# Nanobody contacts on a basic strand-and-loop surface of a phage head-tail adaptor

## The basic patch and the starting interface

One lysine gives this site its character. It sits on a target strand between a serine and a histidine, close to an arginine and a second lysine, so a binder landing here meets concentrated positive charge beside greasier and more polar ground. The target is a putative phage head-tail adaptor from Lactobacillaceae, and the sequence may be one domain of it. The binder is a nanobody. Structures and outcomes alike are computed, not measured, so every statement about binding here is a prediction.

Target sequence: MQIAVQRLCKVVSFGTVDSVENDNTGDYYTKFVAQFSKHYADYQRTQTQNYQVNGTDLANTIIIVIRSTDKVDKALKAQFKNSEDVYDIVDISKGTTGKPIDYDLVTLKLQKGV

Starting nanobody: QVQLVESGGGSVQAGGSLRLSCAASGNTFIIETMGWFRQAPGKEREGVAALDTDDGSTYYADSVKGRFTVSLDNAKNTVYLQMNSLKPEDTALYYCAASEGISPNLELFRRYVDYWGQGTQVTVSA

Structure prediction before any mutation:
């Protein structure tokens, strides 16, 4: 799998979520705490791939492309610019070509407050 | 997997200029931020300047803004720090740093640096 370099123009943040107590109510809420960001591009599944994930654990997930790194792992969460939505990292497909330029595919699932 | 080698340090009188260089080698494609830190005796290492290697965005500490310029020569995989109007307070060991991620500020950059250089001494006499 190869992707055009010019398509990595978007930015996503990776970080953790903290449980924070609301001093007024004593209730807890989550807060995303960014550690670093990466340039990324969207990866579009084929129509056949979309059919194959329907009804599985990968339903309603998205895939992004980033430069290969060991910095991103499944313990981190992701958040896109201009959004409060937090995504779980459910899969990382590492570039394995052995070439000097490699990309990772990161599969994200929306972490609903629901 | 990435090595950083600094050069260009030395002694200069206040008001003078120096240019530091940092050559990167190895798997440099994975680097998304490069920059400079400094540490004076008895103080914590602090961020000086940083650059996003993809879009060229730059960030500076308030104490050096307007006097220092960070730049990148992509062909040589070399980042520079042009230091003008030097003050005795700029005396420190200067470190090149690189990260595989983008940081929104120098404090987060410091926390998530992946590769450090050995450092080069800058001494500014009154």
């Amino acid at each position: 799998m190869q992707i055009a370099v010019q398509r990595l123009c978007k930015v996503v943040s990776f970080g953790t979520v903290d449980s924070v107590e609301n001093d007024n109510t004593g209730d807890y809420y989550t807060k995303f705490v960014a550690q670093f960001s990466k340039h990324y591009a969207d990866y579009q599944r084929t129509q056949t791939q979309n059919y194959q994930v329907n009804g599985t654990d990968l339903a309603n997930t998205i895939i992004i492309v980033i430069r290969s790194t060991d910095k991103v792992d499944k313990a981190l969460k992701a958040q896109f610019k201009n959004s409060e939505d937090v995504y779980d990292i459910v899969d990382i497909s590492k570039g394995t070509t052995g070439k000097p330029i490699d990309y990772d595919l990161v599969t994200l699932k929306l972490q609903k407050g629901v | 997997q990435v090595q950083l080698v600094e050069s260009g340090g030395g002694s200069v009188q206040a008001g003078g200029s120096l240019r530091l260089s940092c050559a990167a080698s190895g798997n440099t494609f994975i680097i998304e931020t490069m920059g400079w830190f400094r540490q004076a005796p008895g103080k914590e290492r602090e961020g000086v300047a940083a650059l996003d290697t993809d879009d060229g965005s730059t960030y500076y500490a308030d104490s050096v803004k307007g006097r220092f310029t960070v730049s990148l020569d992509n062909a040589k995989n070399t980042v520079y720090l042009q230091m003008n109007s030097l003050k005795p307070e700029d005396t420190a060991l200067y470190y090149c740093a690189a990260s595989e991620g983008i940081s929104p500020n120098l404090e987060l950059f410091r926390r998530y640096v992946d590769y450090w250089g050995q450092g080069t001494q800058v001494t500014v006499s009154a």

Numbering runs sequentially along each chain as shown, not by an antibody scheme.

The lysine is target Lys38, and its basic neighbors are Arg67 and Lys71. The same strand carries Gln35, Phe36, Ser37 and His39, while Pro100 and Ile101 lie in a nearby loop. In the starting model, binder Glu32 in CDR1 pairs with Lys38 and Arg67, and Asp54 in CDR2 pairs with Arg67. In CDR3, Ile102 shares a backbone-to-backbone hydrogen bond with Ser37, Tyr112 packs against Gln35, and Asp114 pairs with Lys71.

## CDR3 along the target strand

The first round makes one swap, Gly101 to Asp, in the part of CDR3 that faces Phe36 and the lysines. The reading is probably a gain in affinity, by prediction, and the variant becomes the incumbent. Glycine makes only marginal contact here. Aspartate packs against Phe36 and Lys71 and forms salt bridges with Lys38 and Lys71. The likely reason is charge: an acid is placed between two bases.

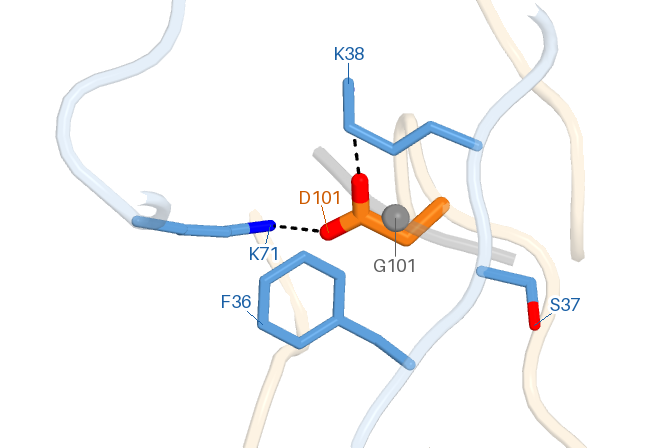
Close-up of Gly101 to Asp with target residues Phe36, Ser37, Lys38 and Lys71; the old side chain is gray, the new one orange and the target's residues blue. Here and below, any dashes link polar atoms that lie close in one sampled model; the text follows the consensus of the predictions, so the two can differ.

The next round combines three CDR3 swaps: Pro104 to Asn, Leu108 to His and Tyr112 to Met. The variant looks like a far worse binder than the incumbent, by prediction, and is dropped. In the incumbent, Leu108 packs on Gln35, while Tyr112 packs on Gln35, Phe36 and Lys71 and its backbone hydrogen-bonds to Lys71. Pro104 only grazes Gln35. The model finds no dependable placement for the variant, so its new contacts cannot be read. Losing the aromatic ring at 112 may contribute, but the three swaps are not separated.

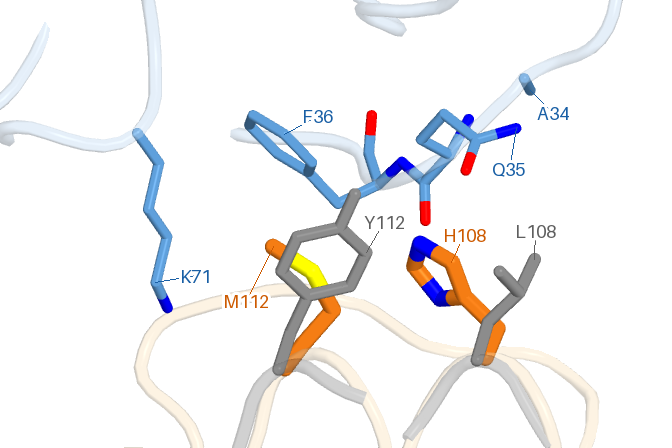
Close-up of Tyr112 to Met and Leu108 to His, with the variant laid onto the earlier design's pose, near target residues Ala34, Gln35, Phe36 and Lys71.

Ser103 to Pro is a single swap in mid-CDR3. Its consequence for complex formation with the target is a large predicted loss, and the incumbent stays. Ser103 has no steady target contact to lose, yet the variant has no reliable modelled pose. Proline restricts the backbone, so the likely problem is the shape of the loop itself.

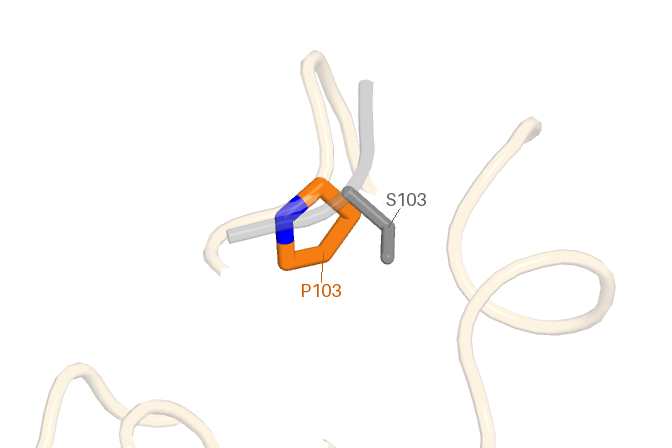
Close-up of Ser103 to Pro, where no target residue is close enough to be drawn.

Glu100 to Asp shortens an acidic side chain next to position 101. The reading is probably no real difference in affinity, by prediction, so the swap is not carried forward. Glu100 has only light contact with Lys38 and Arg67. Asp100 forms salt bridges with Lys38 and Lys71, and its backbone hydrogen-bonds to Lys38. Since Asp101 already pairs with both lysines, the added charge contacts may be largely redundant.

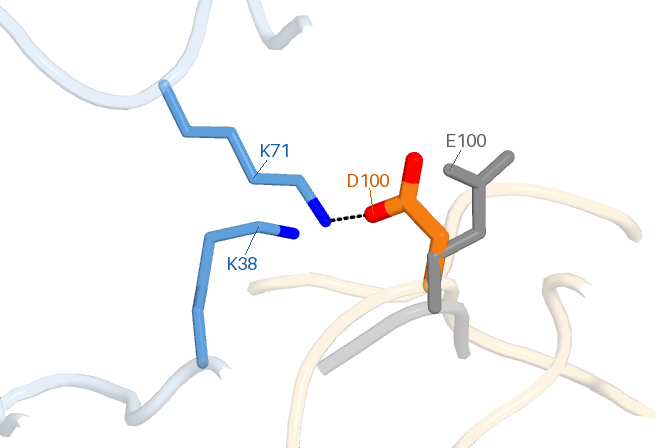
Close-up of Glu100 to Asp with target residues Lys38 and Lys71.

Another three-swap round changes Leu108 to Tyr, Arg111 to Val and Tyr112 to Asp. The variant looks like a far worse binder than the incumbent, by prediction, and the incumbent stays. Before the change, Leu108 packs on Gln35, Arg111 hydrogen-bonds to it, and Tyr112 covers Gln35, Phe36 and Lys71. Afterward, no trustworthy pose emerges. Asp112 could in principle suit nearby Lys71, but it lacks the tyrosine's aromatic surface, which may matter more. The round cannot say which swap does the damage.

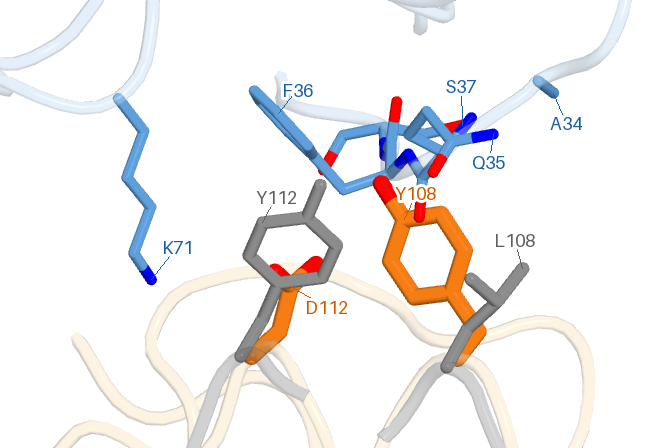
Close-up of Tyr112 to Asp and Leu108 to Tyr, with the variant laid onto the earlier design's pose, near target residues Ala34, Gln35, Phe36, Ser37 and Lys71.

## CDR2 and the Gln35 surface

This round joins two CDR2 swaps, Asp54 to Asn and Ser57 to Asn, with Leu108 to Tyr in CDR3. Their consequence for complex formation with the target is a predicted gain, and all three enter the incumbent. The direct contacts barely change: residue 54 still brushes His39, residue 57 still has no steady contact, and Tyr108 packs on Gln35 as leucine did. Nearby, Pro104 now packs on Gln35 and Tyr112 hydrogen-bonds to it, while Glu32 loses its salt bridge with Arg67. The firmer hold on Gln35 may help, but no single swap can be credited.

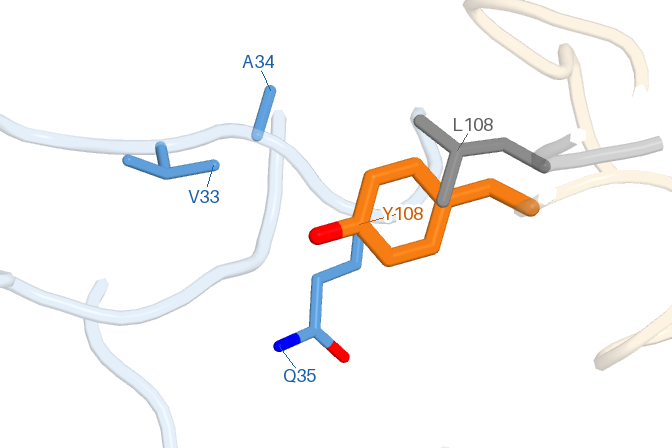
Close-up of Leu108 to Tyr with target residues Val33, Ala34 and Gln35.

Ile30 to Pro in CDR1 is paired with Pro104 to Gln in CDR3. The reading is probably a large loss in affinity, by prediction, and neither swap is kept. Ile30 packs on Arg67, whereas Pro30 touches it through a backbone hydrogen bond. Pro104 packs on Gln35, whereas Gln104 reaches Ala34 and Gln35 and hydrogen-bonds to Ser37. The contacts do not explain the result; if anything, position 104 gains some.

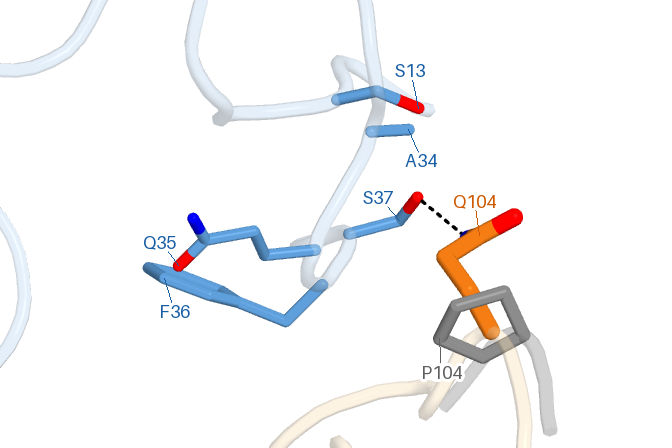
Close-up of Pro104 to Gln with target residues Ser13, Ala34, Gln35, Phe36 and Ser37.

Two neighbors near the end of CDR3 change together: Arg111 to Phe and Tyr112 to Glu. The variant looks like a far worse binder than the incumbent, by prediction, and is set aside. Arg111 touches Gln35 only lightly, but Tyr112 packs on Gln35, Phe36 and Lys71, with hydrogen bonds to Gln35 and, through its backbone, to Lys71. The variant's placement is too uncertain to interpret. Replacing an aromatic ring with a charged chain at 112 is a plausible contributor, though Phe111 could also be at fault.

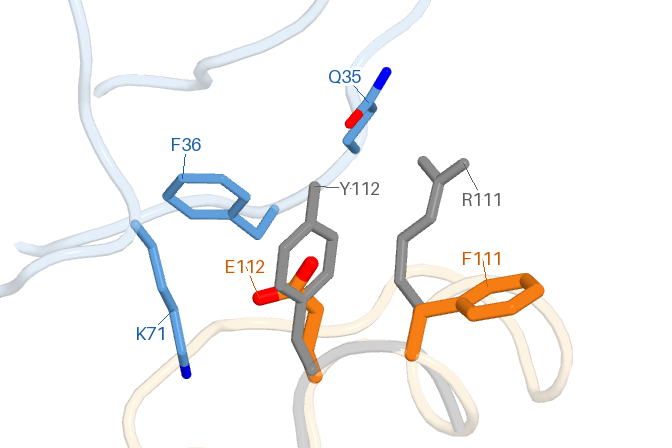
Close-up of Tyr112 to Glu and Arg111 to Phe, with the variant laid onto the earlier design's pose, near target residues Gln35, Phe36 and Lys71.

## CDR1, CDR3 and the basic residues

The next swaps span both loops: Phe29 to Ile, Ile102 to Leu and Tyr108 to Arg. Their consequence for complex formation with the target is a predicted loss, and the incumbent stays. Ile29 still packs on Ile101 and adds Arg67. Leu102 keeps its contacts with Val11, Ser37 and His39 and adds Lys38. Arg108, however, gives up the packing on Gln35 for a light touch on Phe36 and Ser37. The binder also shifts, and Asp101 loses its salt bridge with Lys38. Adding positive charge to a binder facing a basic surface is a likely drawback, although the swaps are not tested apart.

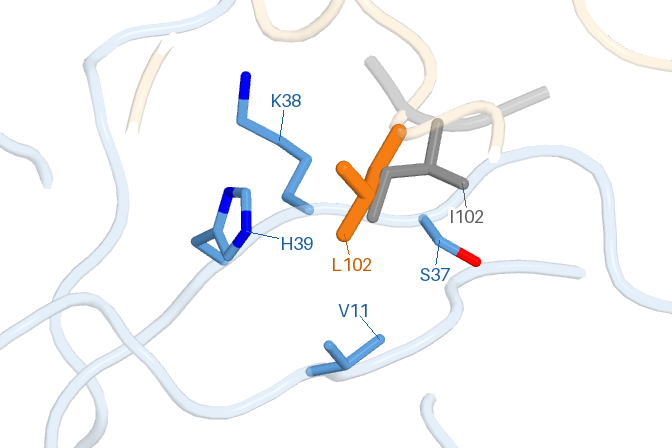
Close-up of Ile102 to Leu with target residues Val11, Ser37, Lys38 and His39.

Glu100 to Asp returns, now alongside Asp101 to Ala. The reading is probably a gain in affinity, by prediction, and both swaps enter the incumbent. Asp100 forms a salt bridge with Lys71, a hydrogen bond with Thr69 and a backbone hydrogen bond to Lys38, where Glu100 made only slight contact. Ala101 gives up aspartate's salt bridges but still packs on Phe36 and Lys71. Elsewhere, Glu32 pairs with Arg67 and Asn54 hydrogen-bonds to His39. With an acid at 100 engaging Lys71, a small nonpolar residue may be enough at 101; the pair shares the credit.

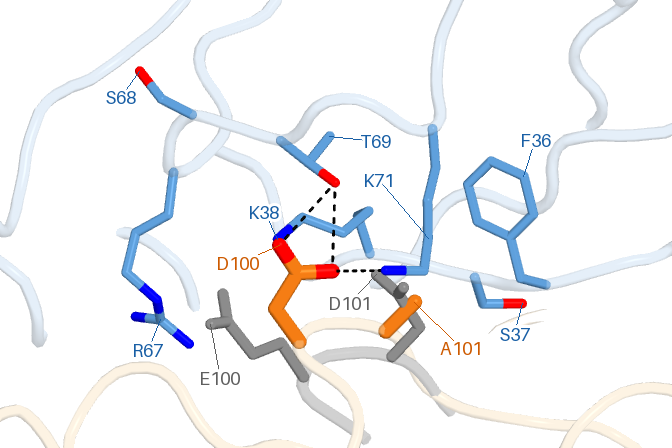
Close-up of Asp101 to Ala and Glu100 to Asp with target residues Phe36, Ser37, Lys38, Arg67, Ser68, Thr69 and Lys71.

Three swaps follow at contact positions: Phe29 to Tyr, Asp100 to Glu and Ile102 to Val. The variant looks like a far worse binder than the incumbent, by prediction, and none is kept. The incumbent's Phe29 packs on Arg67 and Ile101, Asp100 holds Lys38, Thr69 and Lys71, and Ile102 packs on Val11, Ser37 and His39. The model offers no firm pose to replace these. Glutamate keeps the charge but is longer, so it may fit poorly in this setting; the round does not isolate it.

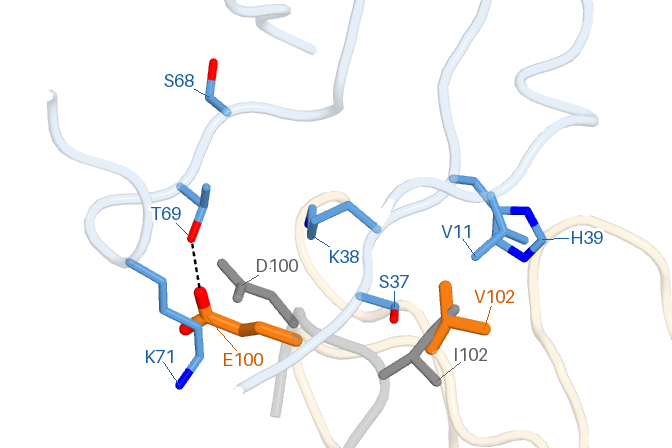
Close-up of Ile102 to Val and Asp100 to Glu with target residues Val11, Ser37, Lys38, His39, Ser68, Thr69 and Lys71.

Phe29 to Tyr appears again, this time with Glu32 to Val and Ile102 to Met. Their consequence for complex formation with the target is no real predicted difference, so the incumbent stays. Tyr29 packs on Pro100 and Ile101 and adds hydrogen bonds to Arg67 and the backbone of Pro100. Val32 loses glutamate's hydrogen bond with His39 and salt bridge with Arg67. Met102 keeps isoleucine's contacts and adds Lys38. Gains at 29 and 102 may offset the lost charge at 32. Tyr29 is evidently tolerated in this company.

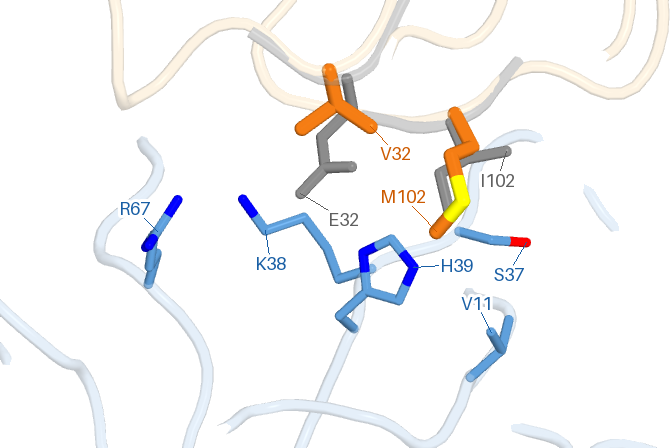
Close-up of Ile102 to Met and Glu32 to Val with target residues Val11, Ser37, Lys38, His39 and Arg67.

## From the Pro100 loop to Gln35

Asn27 to Tyr in CDR1 is tried with Tyr112 to Lys in CDR3. The reading is probably a loss in affinity, by prediction, and neither is kept. Tyr27 stays engaged, packing on Pro100 and hydrogen-bonding to the backbone of target Asp102. Lys112 still packs on Phe36 and Lys71 but loses every contact with Gln35 and the backbone hydrogen bond to Lys71. Placing a lysine against the target's own lysine is a likely cost, though Tyr27 is not cleared.

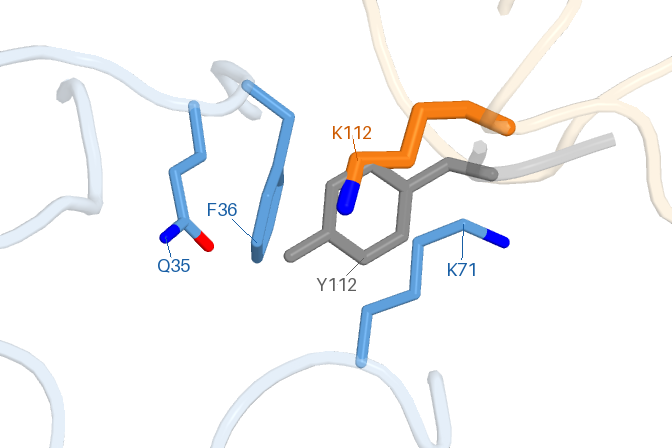
Close-up of Tyr112 to Lys with target residues Gln35, Phe36 and Lys71.

The next pair is Phe29 to Trp and Tyr108 to His. The variant looks like a worse binder than the incumbent, by prediction, and is not carried forward. Trp29 keeps the packing on Arg67 and Ile101 and adds hydrogen bonds to Arg67 and the backbone of Asp102. His108 trades tyrosine's packing on Gln35 for a hydrogen bond to that residue's backbone. Pro104 and Tyr112 also loosen their contacts with Gln35. The smaller ring at 108 may cover Gln35 less well, but the pair is not separated.

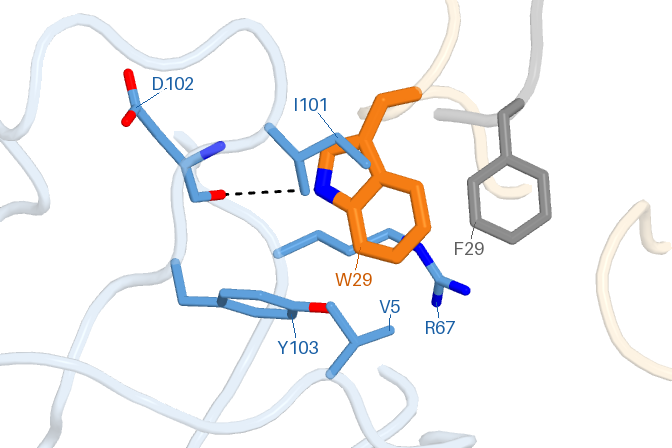
Close-up of Phe29 to Trp with target residues Val5, Arg67, Ile101, Asp102 and Tyr103.

Asn54 to His is a single CDR2 swap opposite His39. Its consequence for complex formation with the target is no real predicted difference, and asparagine stays. Asn54 both packs on His39 and hydrogen-bonds to it; His54 keeps only the packing. That hydrogen bond may therefore add little.

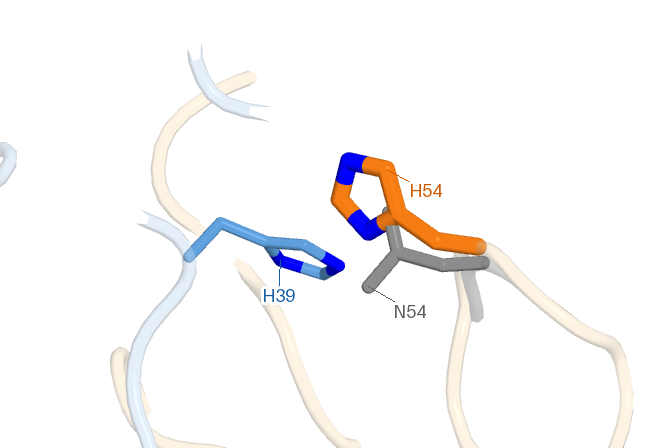
Close-up of Asn54 to His with target residue His39.

Asp100 to Glu returns with Ala101 to Gly and Tyr108 to Leu. The reading is probably a large loss in affinity, by prediction, and all three are rejected. Asp100 engages Lys38, Thr69 and Lys71, Ala101 packs on Phe36 and Lys71, and Tyr108 packs on Gln35. The variant has no pose firm enough to show what replaces them. Glycine removes the small side chain that packs at 101, which may contribute, but the blame remains shared.

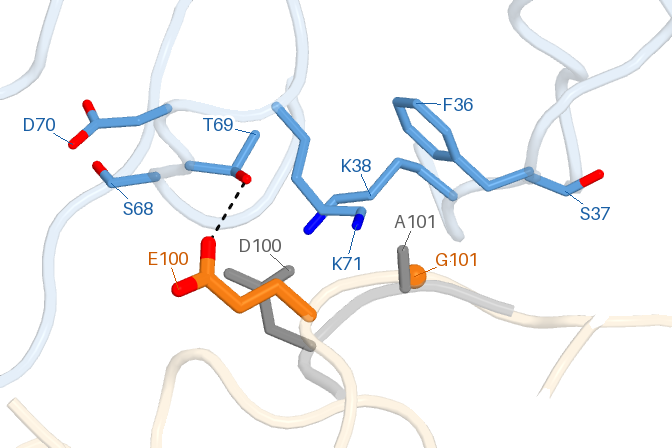
Close-up of Asp100 to Glu and Ala101 to Gly with target residues Phe36, Ser37, Lys38, Ser68, Thr69, Asp70 and Lys71.

Pro104 to Ser is tested alone in CDR3. The variant looks like a worse binder than the incumbent, by prediction, and proline stays. Pro104 packs on Gln35, while Ser104 has no steady target contact. The pose moves: Tyr108 loses its packing on Gln35, and Tyr112 loses its hydrogen bonds to Gln35 and Lys71. Glu32 gains a salt bridge with Lys38, evidently without making up the difference. Serine's smaller, more polar side chain probably suits this spot less well.

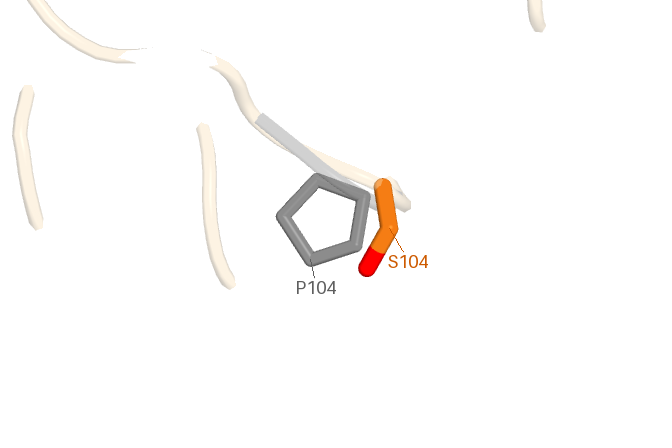
Close-up of Pro104 to Ser, with the old binder laid onto the new pose and no target residue close enough to be drawn.

## The assembled interface

The overall best is the design that gains Asp100 and Ala101 together. It also carries Asn54, Asn57 and Tyr108, and it is predicted to bind far better than the starting nanobody.

Final nanobody: QVQLVESGGGSVQAGGSLRLSCAASGNTFIIETMGWFRQAPGKEREGVAALDTNDGNTYYADSVKGRFTVSLDNAKNTVYLQMNSLKPEDTALYYCAASDAISPNLEYFRRYVDYWGQGTQVTVSA

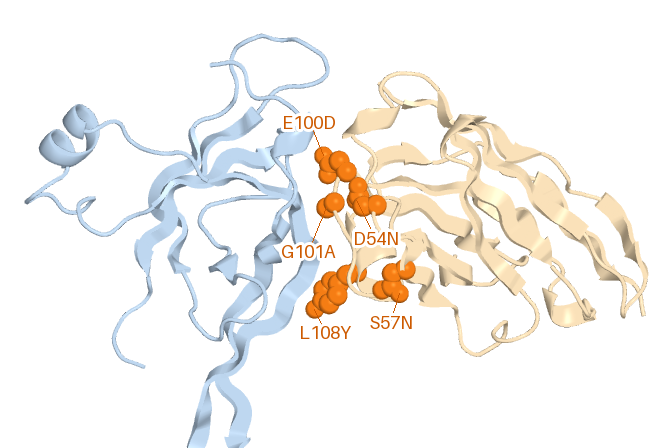
The whole final complex, with the target pale blue, the binder pale orange and the side chains that differ from the start shown as orange spheres.

## What this target favors in a binder

The predictions favor acids facing the basic residues. Asp100 and Asp114 engage Lys71, and Glu32 pairs with Arg67. Aspartate is the safer choice at 100: glutamate is roughly equal in an early background, but both later sets that restore it fall far behind, always with other swaps. Position 32 is less strict, since valine is tolerated alongside changes at 29 and 102. Asp114 is never varied.

Position 101 favors a side chain that packs on Phe36 and Lys71. Aspartate beats glycine there on its own, and alanine serves once Asp100 is present. At 102, a branched or flexible nonpolar chain fits against Val11, Ser37 and His39; isoleucine is the retained choice, methionine appears in a level set, and valine and leucine appear only in losing ones.

The Gln35 surface favors Pro104, Tyr108 and Tyr112. Serine at 104 is worse by itself. At 112, methionine, aspartate, glutamate and lysine all occur in losing sets, which makes tyrosine the cautious choice, though none is tested alone. Tyr108 belongs to a gaining set but also to an early losing one, so it helps only in the right company.

In CDR1, an aromatic residue at 29 suits Arg67 and Ile101, and Asn27 reaches the Pro100 backbone. At 54, asparagine and histidine are about equal against His39. The clearest thing to avoid is proline at 103, which fails alone despite touching nothing. Added positive charge at 108 or 112 also looks unwise against so basic a surface.